Student: The target is the addiction module toxin RelE from the FCB group, or possibly one domain of it: MLKLKTKWFNKWTKKNSVEDETLLAAIDNINNNLGVADLGGGLYKVRTAKTGQGKRGSYRTIVVFKKYEIAVFIYGFSKNEKDNLSNDETKYFKKLAKDLLAIDNEEYQRMIKLEEFINIKV

The starting design is a 90-residue minibinder: MTKKELLKRAKELLKEFKEQYKKSKLKGNKAFRKARKDLKKQIKNLIKELKNSGDDGEDLGKVKIDIVVLRLYVFALLFGNEEEEEEEEQ

A model of the two together, with the target as the first chain:
């Protein structure tokens, strides 16, 4: 299973001090259907809480997910900024998810080589 | 995916970009004019190149990647600029 960040999301994680370990936990939660909202079309909103901050410092991440195949983190926001995606954001993110689910492993490897995707490291 | 399907997706991306940009707070902001123009041109060039490409195979595989990359760039322009406050001056 490929576990990836987009270039934009990788920048967002550094700005917000979100570590790869936290992202791996979020993927496990999707696999176990814990703390996730299914937005449709392979798109999920996943609770990404920091240890020791409780709900006040919590983030939400938007993930394109296909079990056994891929998890791609594309967007993140804090609950302080907004509660949910707008209708326009959701529509656009679903089209991005459709594109991401239509490419194969070899094409994903090309995206990693181009640095458009970054591996999530254990 | 076929050439016809890829062309449809690329044309849809261009249409969506134009519509979303027009609705956005970026419209009329000079700071984003060059980025909009460049990105729009890149999508149009991809569509033109796709119309001139062969059938299936590696050329179409590259086009699939290019569409995804362009959609990621459209995403970054439209939704990735929510916090761009300059705080340099003392």
């Amino acid at each position: 299973m490929l576990k990836l960040k987009t270039k934009w999301f990788n920048k967002w994680t550094k700005k917000n001090s979100v570590e790869d370990e936290t992202l791996l936990a979020a993927i496990d939660n999707i696999n176990n259907n814990l703390g996730v909202a299914d937005l449709g079309g392979g798109l999920y909103k996943v609770r990404t809480a920091k240890t020791g901050q409780g709900k006040r410092g919590s983030y939400r991440t938007i993930v394109v997910f296909k079990k056994y195949e891929i998890a791609v983190f594309i967007y993140g926001f804090s609950k302080n900024e907004k509660d949910n995606l707008s209708n326009d954001e959701t529509k656009y993110f679903k089209k991005l998810a459709k594109d991401l689910l239509a490419i194969d492993n070899e094409e994903y490897q090309r995206m990693i080589k181009l640095e458009e995707f970054i591996n999530i490291k254990v | 995916m076929t050439k016809k399907e890829l062309l449809k997706r690329a044309k849809e991306l261009l249409k969506e970009f134009k519509e979303q940009y027009k609705k956005s707070k970026l419209k009329g902001n000079k700071a984003f004019r060059k980025a909009r123009k460049d990105l729009k041109k890149q999508i149009k060039n991809l569509i033109k190149e796709l119309k001139n490409s062969g059938d299936d195979g590696e050329d179409l595989g590259k086009v699939k990647i290019d569409i995804v990359v362009l959609r990621l760039y459209v995403f970054a322009l439209l939704f990735g600029n929510e916090e761009e406050e300059e705080e340099e001056e003392q």

Where do they meet?

Tutor: The binder's first and third helices lie against a helical stretch of the target from Asp88 to Met111, with target Trp8, Tyr75, Glu116 and Phe117 nearby. The site mixes aromatic and aliphatic side chains with charged ones. All structures and binding effects here are computed predictions, not measurements.

Student: The starting design is our baseline. How do Ile65Met and Glu83Arg fare? In the third helix, Ile65 touches target Glu107, Arg110 and Met111, while Glu83, in the tail, pairs with target Lys15.

Tutor: Predicted binding is about the same, so neither edit is kept. Met65 trades target Arg110 for Ile103, and Arg83 finds no lasting partner. The tail's salt bridge seems dispensable.

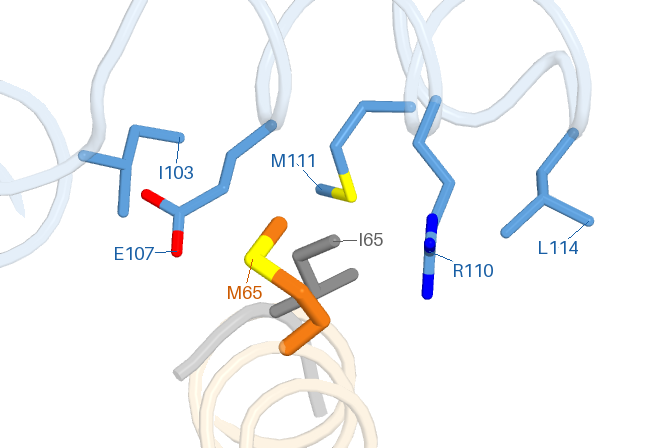
Ile65Met near target Ile103, Glu107, Arg110 and Met111, with the old side chain gray, the new one orange and target residues blue. Here and below, any dashes link polar atoms that lie close in one sampled model; the description keeps to bonds found in a majority of the models.

Student: What about Arg71Tyr, Leu72Gln and Phe79Ile, all in the third helix? Arg71 forms a salt bridge with target Asp99, Leu72 touches target Leu96 and Phe117, and Phe79 meets target Glu89, Tyr92 and Phe93.

Tutor: This variant is predicted to diminish binding and is dropped. Tyr71 loses the bridge, Gln72 touches only target Thr6, and Ile79 only target Tyr92. Losing either charge pairing or hydrophobic contact could be responsible.

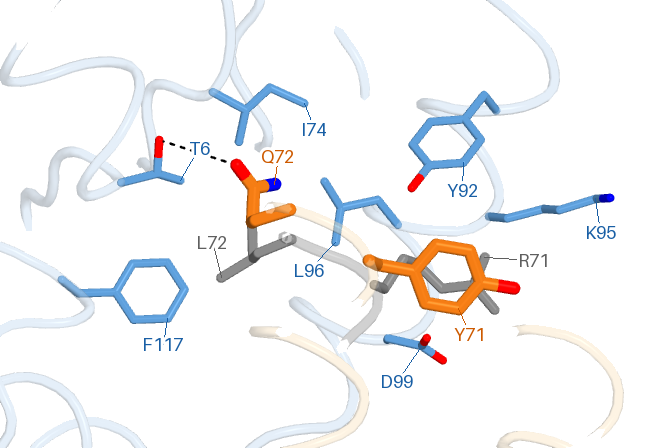
Arg71Tyr and Leu72Gln with target Thr6, Tyr92, Leu96, Asp99 and Phe117.

Student: And Gln20Tyr, Val69Thr and Leu72Met? Gln20, in the first helix, rests against target Asp88, Val69 against target Met111 and Glu116, and Leu72 against target Leu96 and Phe117.

Tutor: Together they are predicted to boost binding, and this becomes the baseline. Tyr20 adds target Tyr92, Met72 adds target Thr6, and Thr69 keeps only target Glu116. The ring and the flexible methionine may cover more surface, though no edit can be credited alone.

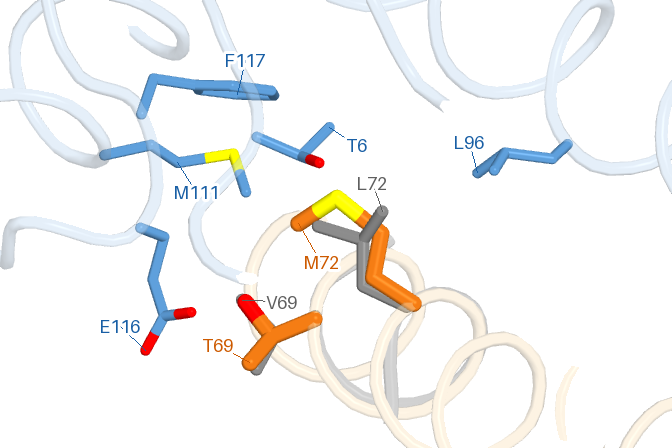
Leu72Met and Val69Thr with target Thr6, Leu96, Met111, Glu116 and Phe117.

Student: Suppose Ile65Met comes with Phe79Met. Ile65 still touches target Glu107, Arg110 and Met111. Phe79 has its earlier neighbors and a backbone hydrogen bond to target Tyr75.

Tutor: The pair is predicted to diminish binding, so the baseline stands. Met65 keeps those partners, while Met79 touches target Tyr75 but loses the hydrogen bond and target Tyr92. Since Ile65Met appeared in a neutral variant, the missing ring is the likelier cause.

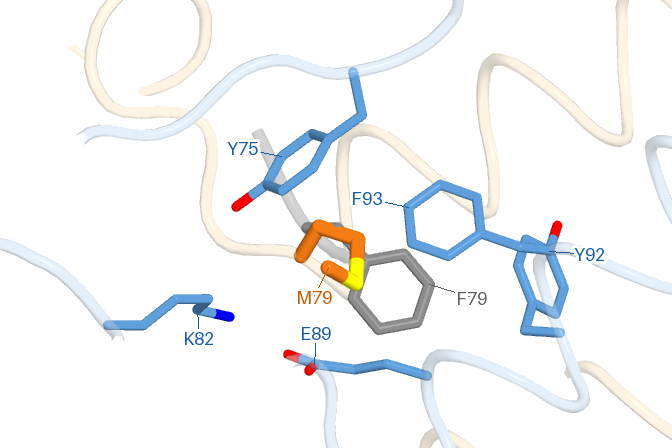
Phe79Met among target Tyr75, Glu89, Tyr92 and Phe93.

Student: What of Phe75Trp with Phe79Thr? Binder Phe75 nestles among target Ile74, Tyr75, Tyr92, Phe93 and Leu96, sharing Tyr92 and Phe93 with binder Phe79.

Tutor: They are predicted to diminish binding and are set aside. Trp75 gains target Glu89 but loses Ile74 and Leu96, and Thr79 has no stable contact. Threonine is probably too short to replace the ring.

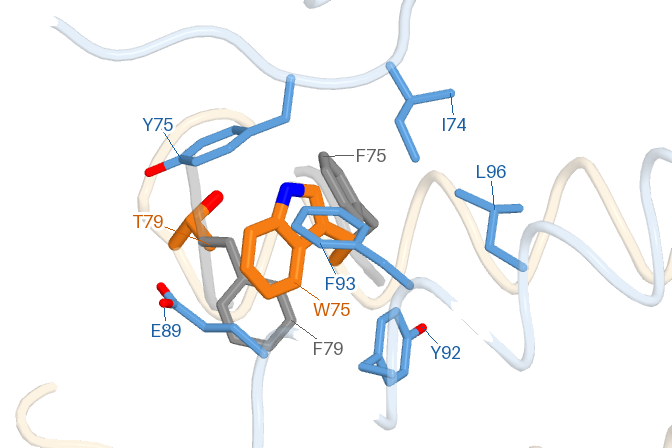
Phe75Trp and Phe79Thr with target Tyr75, Glu89, Tyr92 and Phe93.

Student: How about Arg9Asn and Val68Arg? Arg9, in the first helix, pairs with target Asp99, and Val68 touches target Asp99 and Met111.

Tutor: Binding is predicted to diminish, so both are discarded. Asn9 loses contact, while Arg68 bridges to target Asp99 and Glu107 but leaves Met111. Binder Lys64 also loses its hydrogen bond to the backbone of target Ala102. The new salt bridges apparently cannot repay these losses.

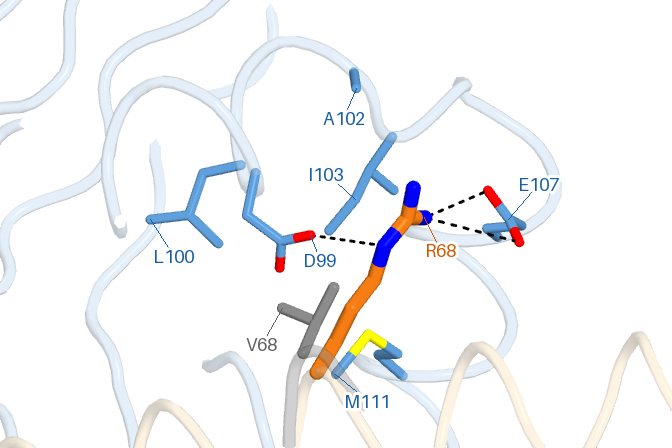
Val68Arg beside target Asp99, Ile103, Glu107 and Met111.

Student: Then Arg9His and Phe75Pro, replacing the partner of target Asp99 and the ring beside target Tyr92 and Phe93?

Tutor: This variant is predicted to diminish binding greatly and is rejected. His9 holds no partner, and Pro75 touches only target Phe93. Proline lacks the backbone hydrogen that a helix uses for bonding, so it may also disturb the third helix.

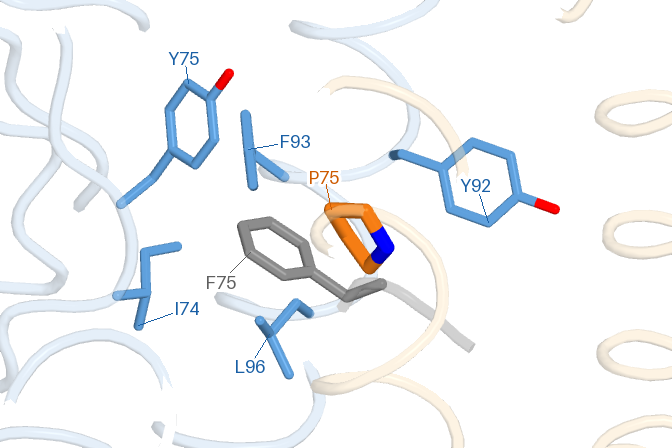
Phe75Pro with target Ile74, Tyr75, Tyr92, Phe93 and Leu96.

Student: What happens with Ile65Phe and Phe75Met? Ile65 lies by target Glu107, Arg110 and Met111, and Phe75 in that same aromatic patch.

Tutor: These edits are predicted to diminish binding, and the baseline stays. Phe65 shifts to target Met111 and Leu114, while Met75 retains only target Tyr92 and Phe93. Either change in packing might account for it.

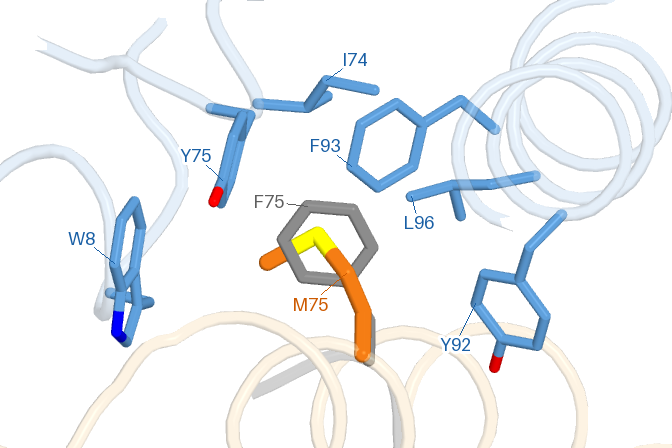
Phe75Met near target Tyr75, Tyr92, Phe93 and Leu96.

Student: And Glu16Leu with Glu87Arg? Glu16, in the first helix, forms a salt bridge with target Lys95, whereas Glu87 in the tail has no regular partner.

Tutor: Predicted binding hardly moves, and neither is adopted. Leu16 still lies against target Lys95, and Arg87 stays free. Binder Glu12 takes over the salt bridge, which may cushion the loss.

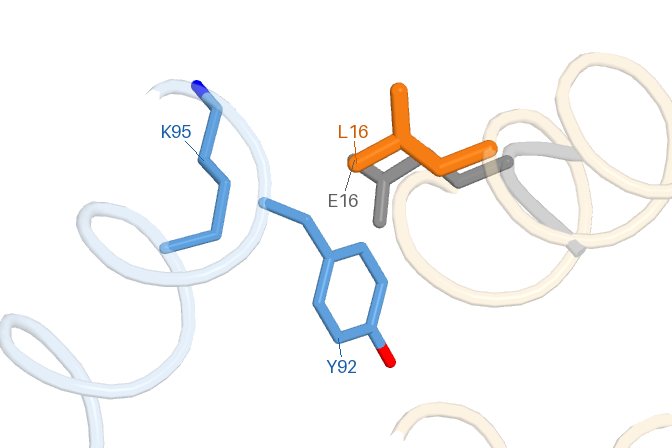
Glu16Leu beside target Tyr92 and Lys95.

Student: What about Phe75Gly and Asn81Lys? Phe75 contacts target Ile74, Tyr75, Tyr92, Phe93 and Leu96, and Asn81, just past the third helix, has no settled contact.

Tutor: The pair is predicted to boost binding and joins the baseline. Gly75 makes a backbone hydrogen bond to target Tyr92, binder Phe79 now leans on target Tyr75, and Lys81 has no steady partner. Glycine usually destabilizes helices, but having no side chain may let the backbone approach Tyr92 as tryptophan, proline and methionine do not. Lys81 could also contribute.

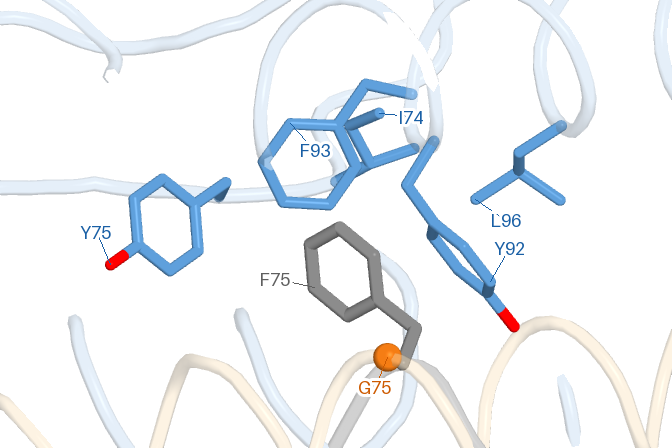
Phe75Gly among target Ile74, Tyr75, Tyr92, Phe93 and Leu96.

Student: How do Lys23Glu and Phe79Ile fare? Lys23, in the first helix, pairs with target Asp88, and Phe79 touches target Tyr75, Glu89, Tyr92 and Phe93.

Tutor: They are predicted to diminish binding sharply and are dropped. Glu23 loses the salt bridge and may be repelled by target Asp88. Ile79 keeps only target Tyr75 and Phe93, without the backbone hydrogen bond. Both losses plausibly matter.

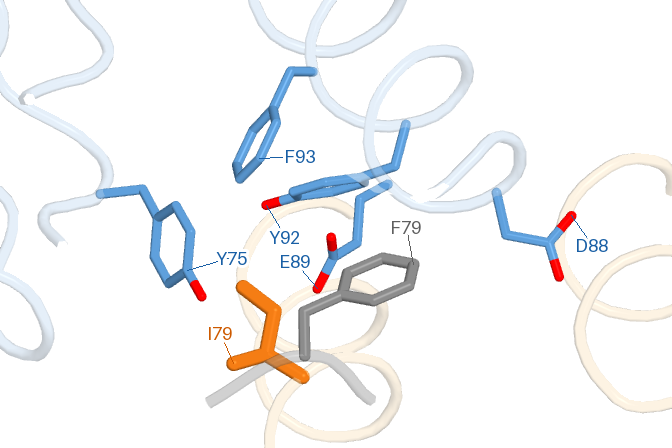
Phe79Ile with target Tyr75, Glu89, Tyr92 and Phe93.

Student: Consider Gly61Ser, Lys64Arg and Met72Ile in the third helix. Gly61 grazes target Glu107 and Arg110, Lys64 engages target Ala102, Ile103 and Glu107, and Met72 touches target Thr6, Leu96 and Phe117.

Tutor: The prediction is essentially unchanged binding, so the baseline holds. Ser61 hydrogen-bonds to target Glu107, Arg64 keeps only the salt bridge to that residue, and Ile72 preserves methionine's contacts. A gain and a loss may cancel.

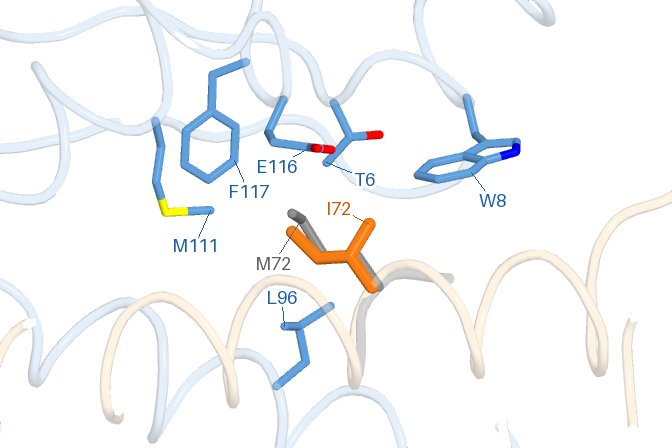
Met72Ile near target Thr6, Leu96 and Phe117.

Student: And Glu16Asp with Thr69Ile? Glu16 pairs with target Lys95, and Thr69 rests on target Glu116.

Tutor: Predicted binding stays level, and the variant is not kept. Both new residues retain those partners, suggesting some latitude in side chain size at each position.

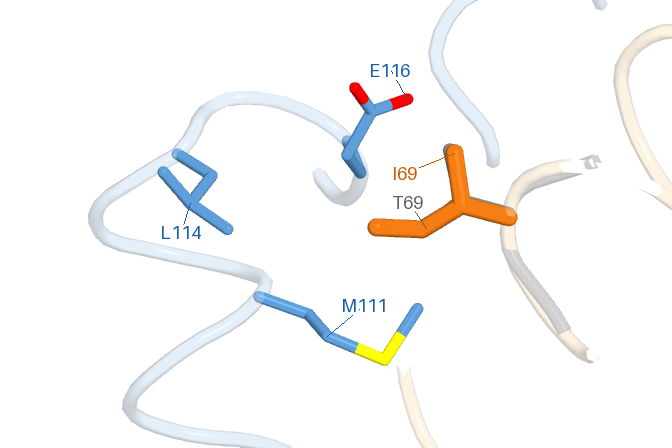
Thr69Ile beside target Met111, Leu114 and Glu116.

Student: What of Asp59Leu and Glu84Arg? Asp59, early in the third helix, bridges to target Arg110, while Glu84 in the tail has no fixed partner.

Tutor: They are predicted to leave binding much as it is, so the baseline remains. Neither new residue holds on to the target, which suggests this salt bridge adds little.

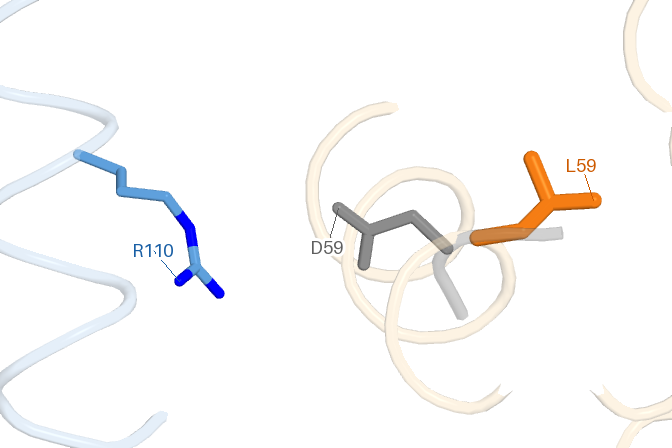
Asp59Leu with target Arg110.

Student: Then Val74Met and Glu84Leu? Val74, in the third helix, touches target Tyr92, and Glu84 is still unengaged.

Tutor: This variant is predicted to diminish binding and is discarded. Met74 still touches target Tyr92 and Leu84 stays free, but binder Phe79 loses target Tyr75 and Phe93. The longer methionine may nudge that ring out of place.

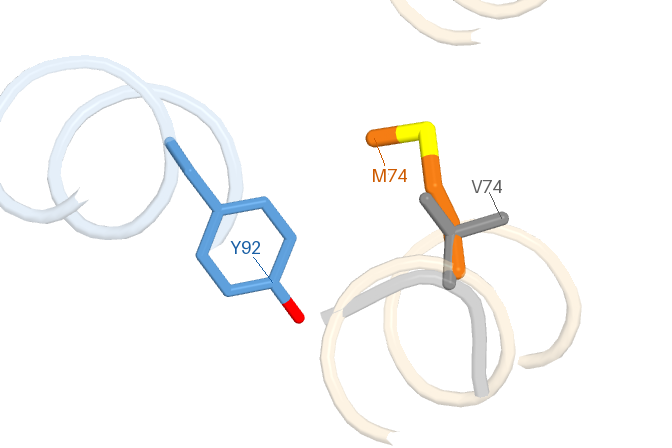
Val74Met beside target Tyr92.

Student: What if Glu16Asp and Gly61Ser come together? Glu16 pairs with target Lys95, and Gly61 only brushes target Glu107 and Arg110.

Tutor: The combination is predicted to boost binding and becomes the baseline. Asp16 keeps the salt bridge, Ser61 hydrogen-bonds to target Glu107, and binder Glu12 and Leu13 settle against target Lys95 and Tyr92, respectively. Each edit appeared earlier in a neutral variant, so context seems to matter. Perhaps serine helps when binder Lys64 is intact.

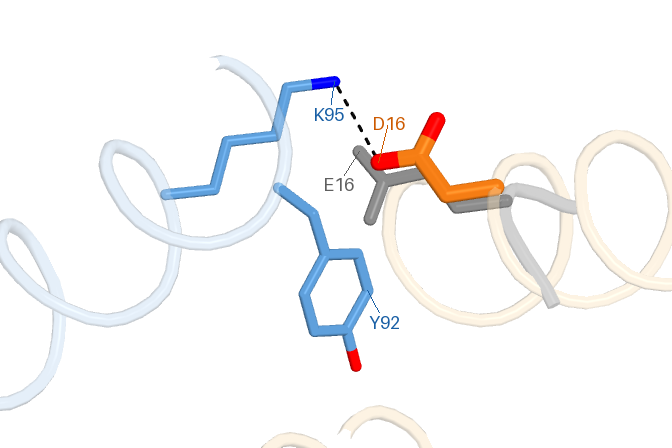
Glu16Asp near target Tyr92 and Lys95.

Student: How about Arg9Tyr, Lys81Glu and Glu83Asp? Arg9 pairs with target Asp99 and touches target Lys98, Lys81 skims target Trp8 and Glu81, and Glu83 now has no stable contact.

Tutor: Binding is predicted to diminish, so none is retained. Tyr9 loses the salt bridge, binder Glu81 only grazes target Trp8, Trp12 and Asn16, and Asp83 stays free. The lost bridge is a likely cause, as with the other replacements of Arg9, though the more negative tail could matter.

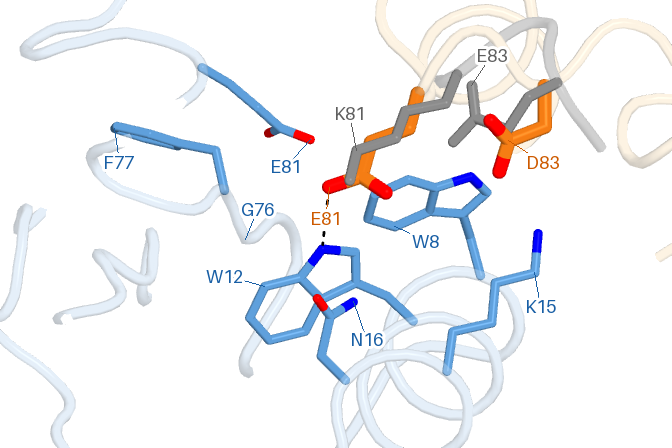
Lys81Glu and Glu83Asp with target Trp8, Trp12, Lys15, Asn16 and Glu81.

Student: And Lys37Asn, Val68Thr and Tyr73Lys? Lys37, in the second helix, has no lasting target contact. Val68 touches target Asp99, Leu100, Ile103 and Met111, and Tyr73 hydrogen-bonds to target Glu116.

Tutor: No real change in binding is predicted, and the baseline stands. Thr68, shaped much like valine, keeps all but target Ile103, while Lys73 scarcely reaches target Glu116 and Asn37 remains unengaged. The tyrosine's hydrogen bond appears optional.

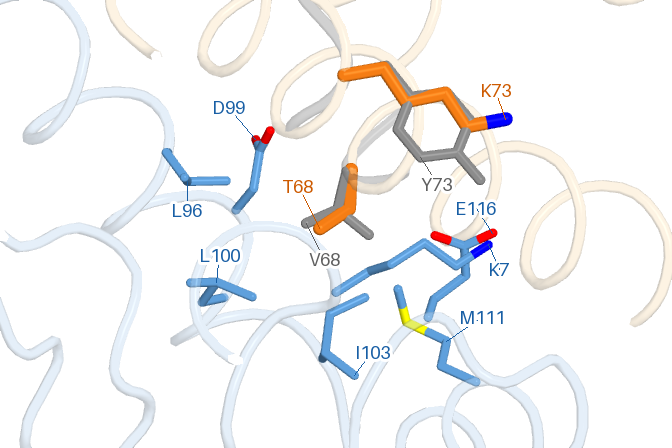
Val68Thr and Tyr73Lys with target Asp99, Leu100, Ile103, Met111 and Glu116.

Student: Which design is best overall?

Tutor: The one carrying Glu16Asp, Gln20Tyr, Gly61Ser, Val69Thr, Leu72Met, Phe75Gly and Asn81Lys. Its interface is modelled with confidence, and it is predicted to bind far better than the start: MTKKELLKRAKELLKDFKEYYKKSKLKGNKAFRKARKDLKKQIKNLIKELKNSGDDGEDLSKVKIDIVTLRMYVGALLFGKEEEEEEEEQ

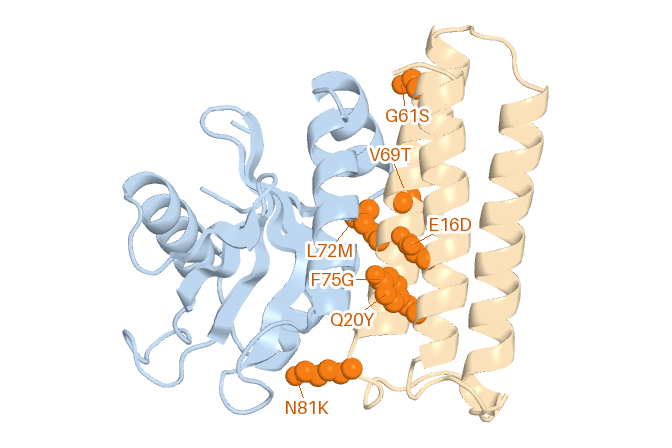
The whole final complex, with the target pale blue, the binder pale orange and side chains that differ from the start as orange spheres.

Student: So what does this target want from a binder?

Tutor: The edits come in groups, so lessons about single positions are inferences. The predictions favor surrounding target Tyr92 with binder Tyr20, Arg71, a compact Val74, Gly75 and the ring of Phe79. They also favor a hydrophobic residue at binder position 72, against target Leu96 and Phe117, and a small branched one at 68.

Around that core, they favor complementary polar groups: Arg9 and Arg71 for target Asp99, Lys23 for target Asp88, an acid at 12 or 16 for target Lys95, and Ser61 with Lys64 for target Glu107. Binder positions 59, 69 and 73 and much of the tail look tolerant. The predictions argue against replacing Phe79 or Arg9, reversing the charge at 23, lengthening the side chains at 68 or 74, and putting proline at 75.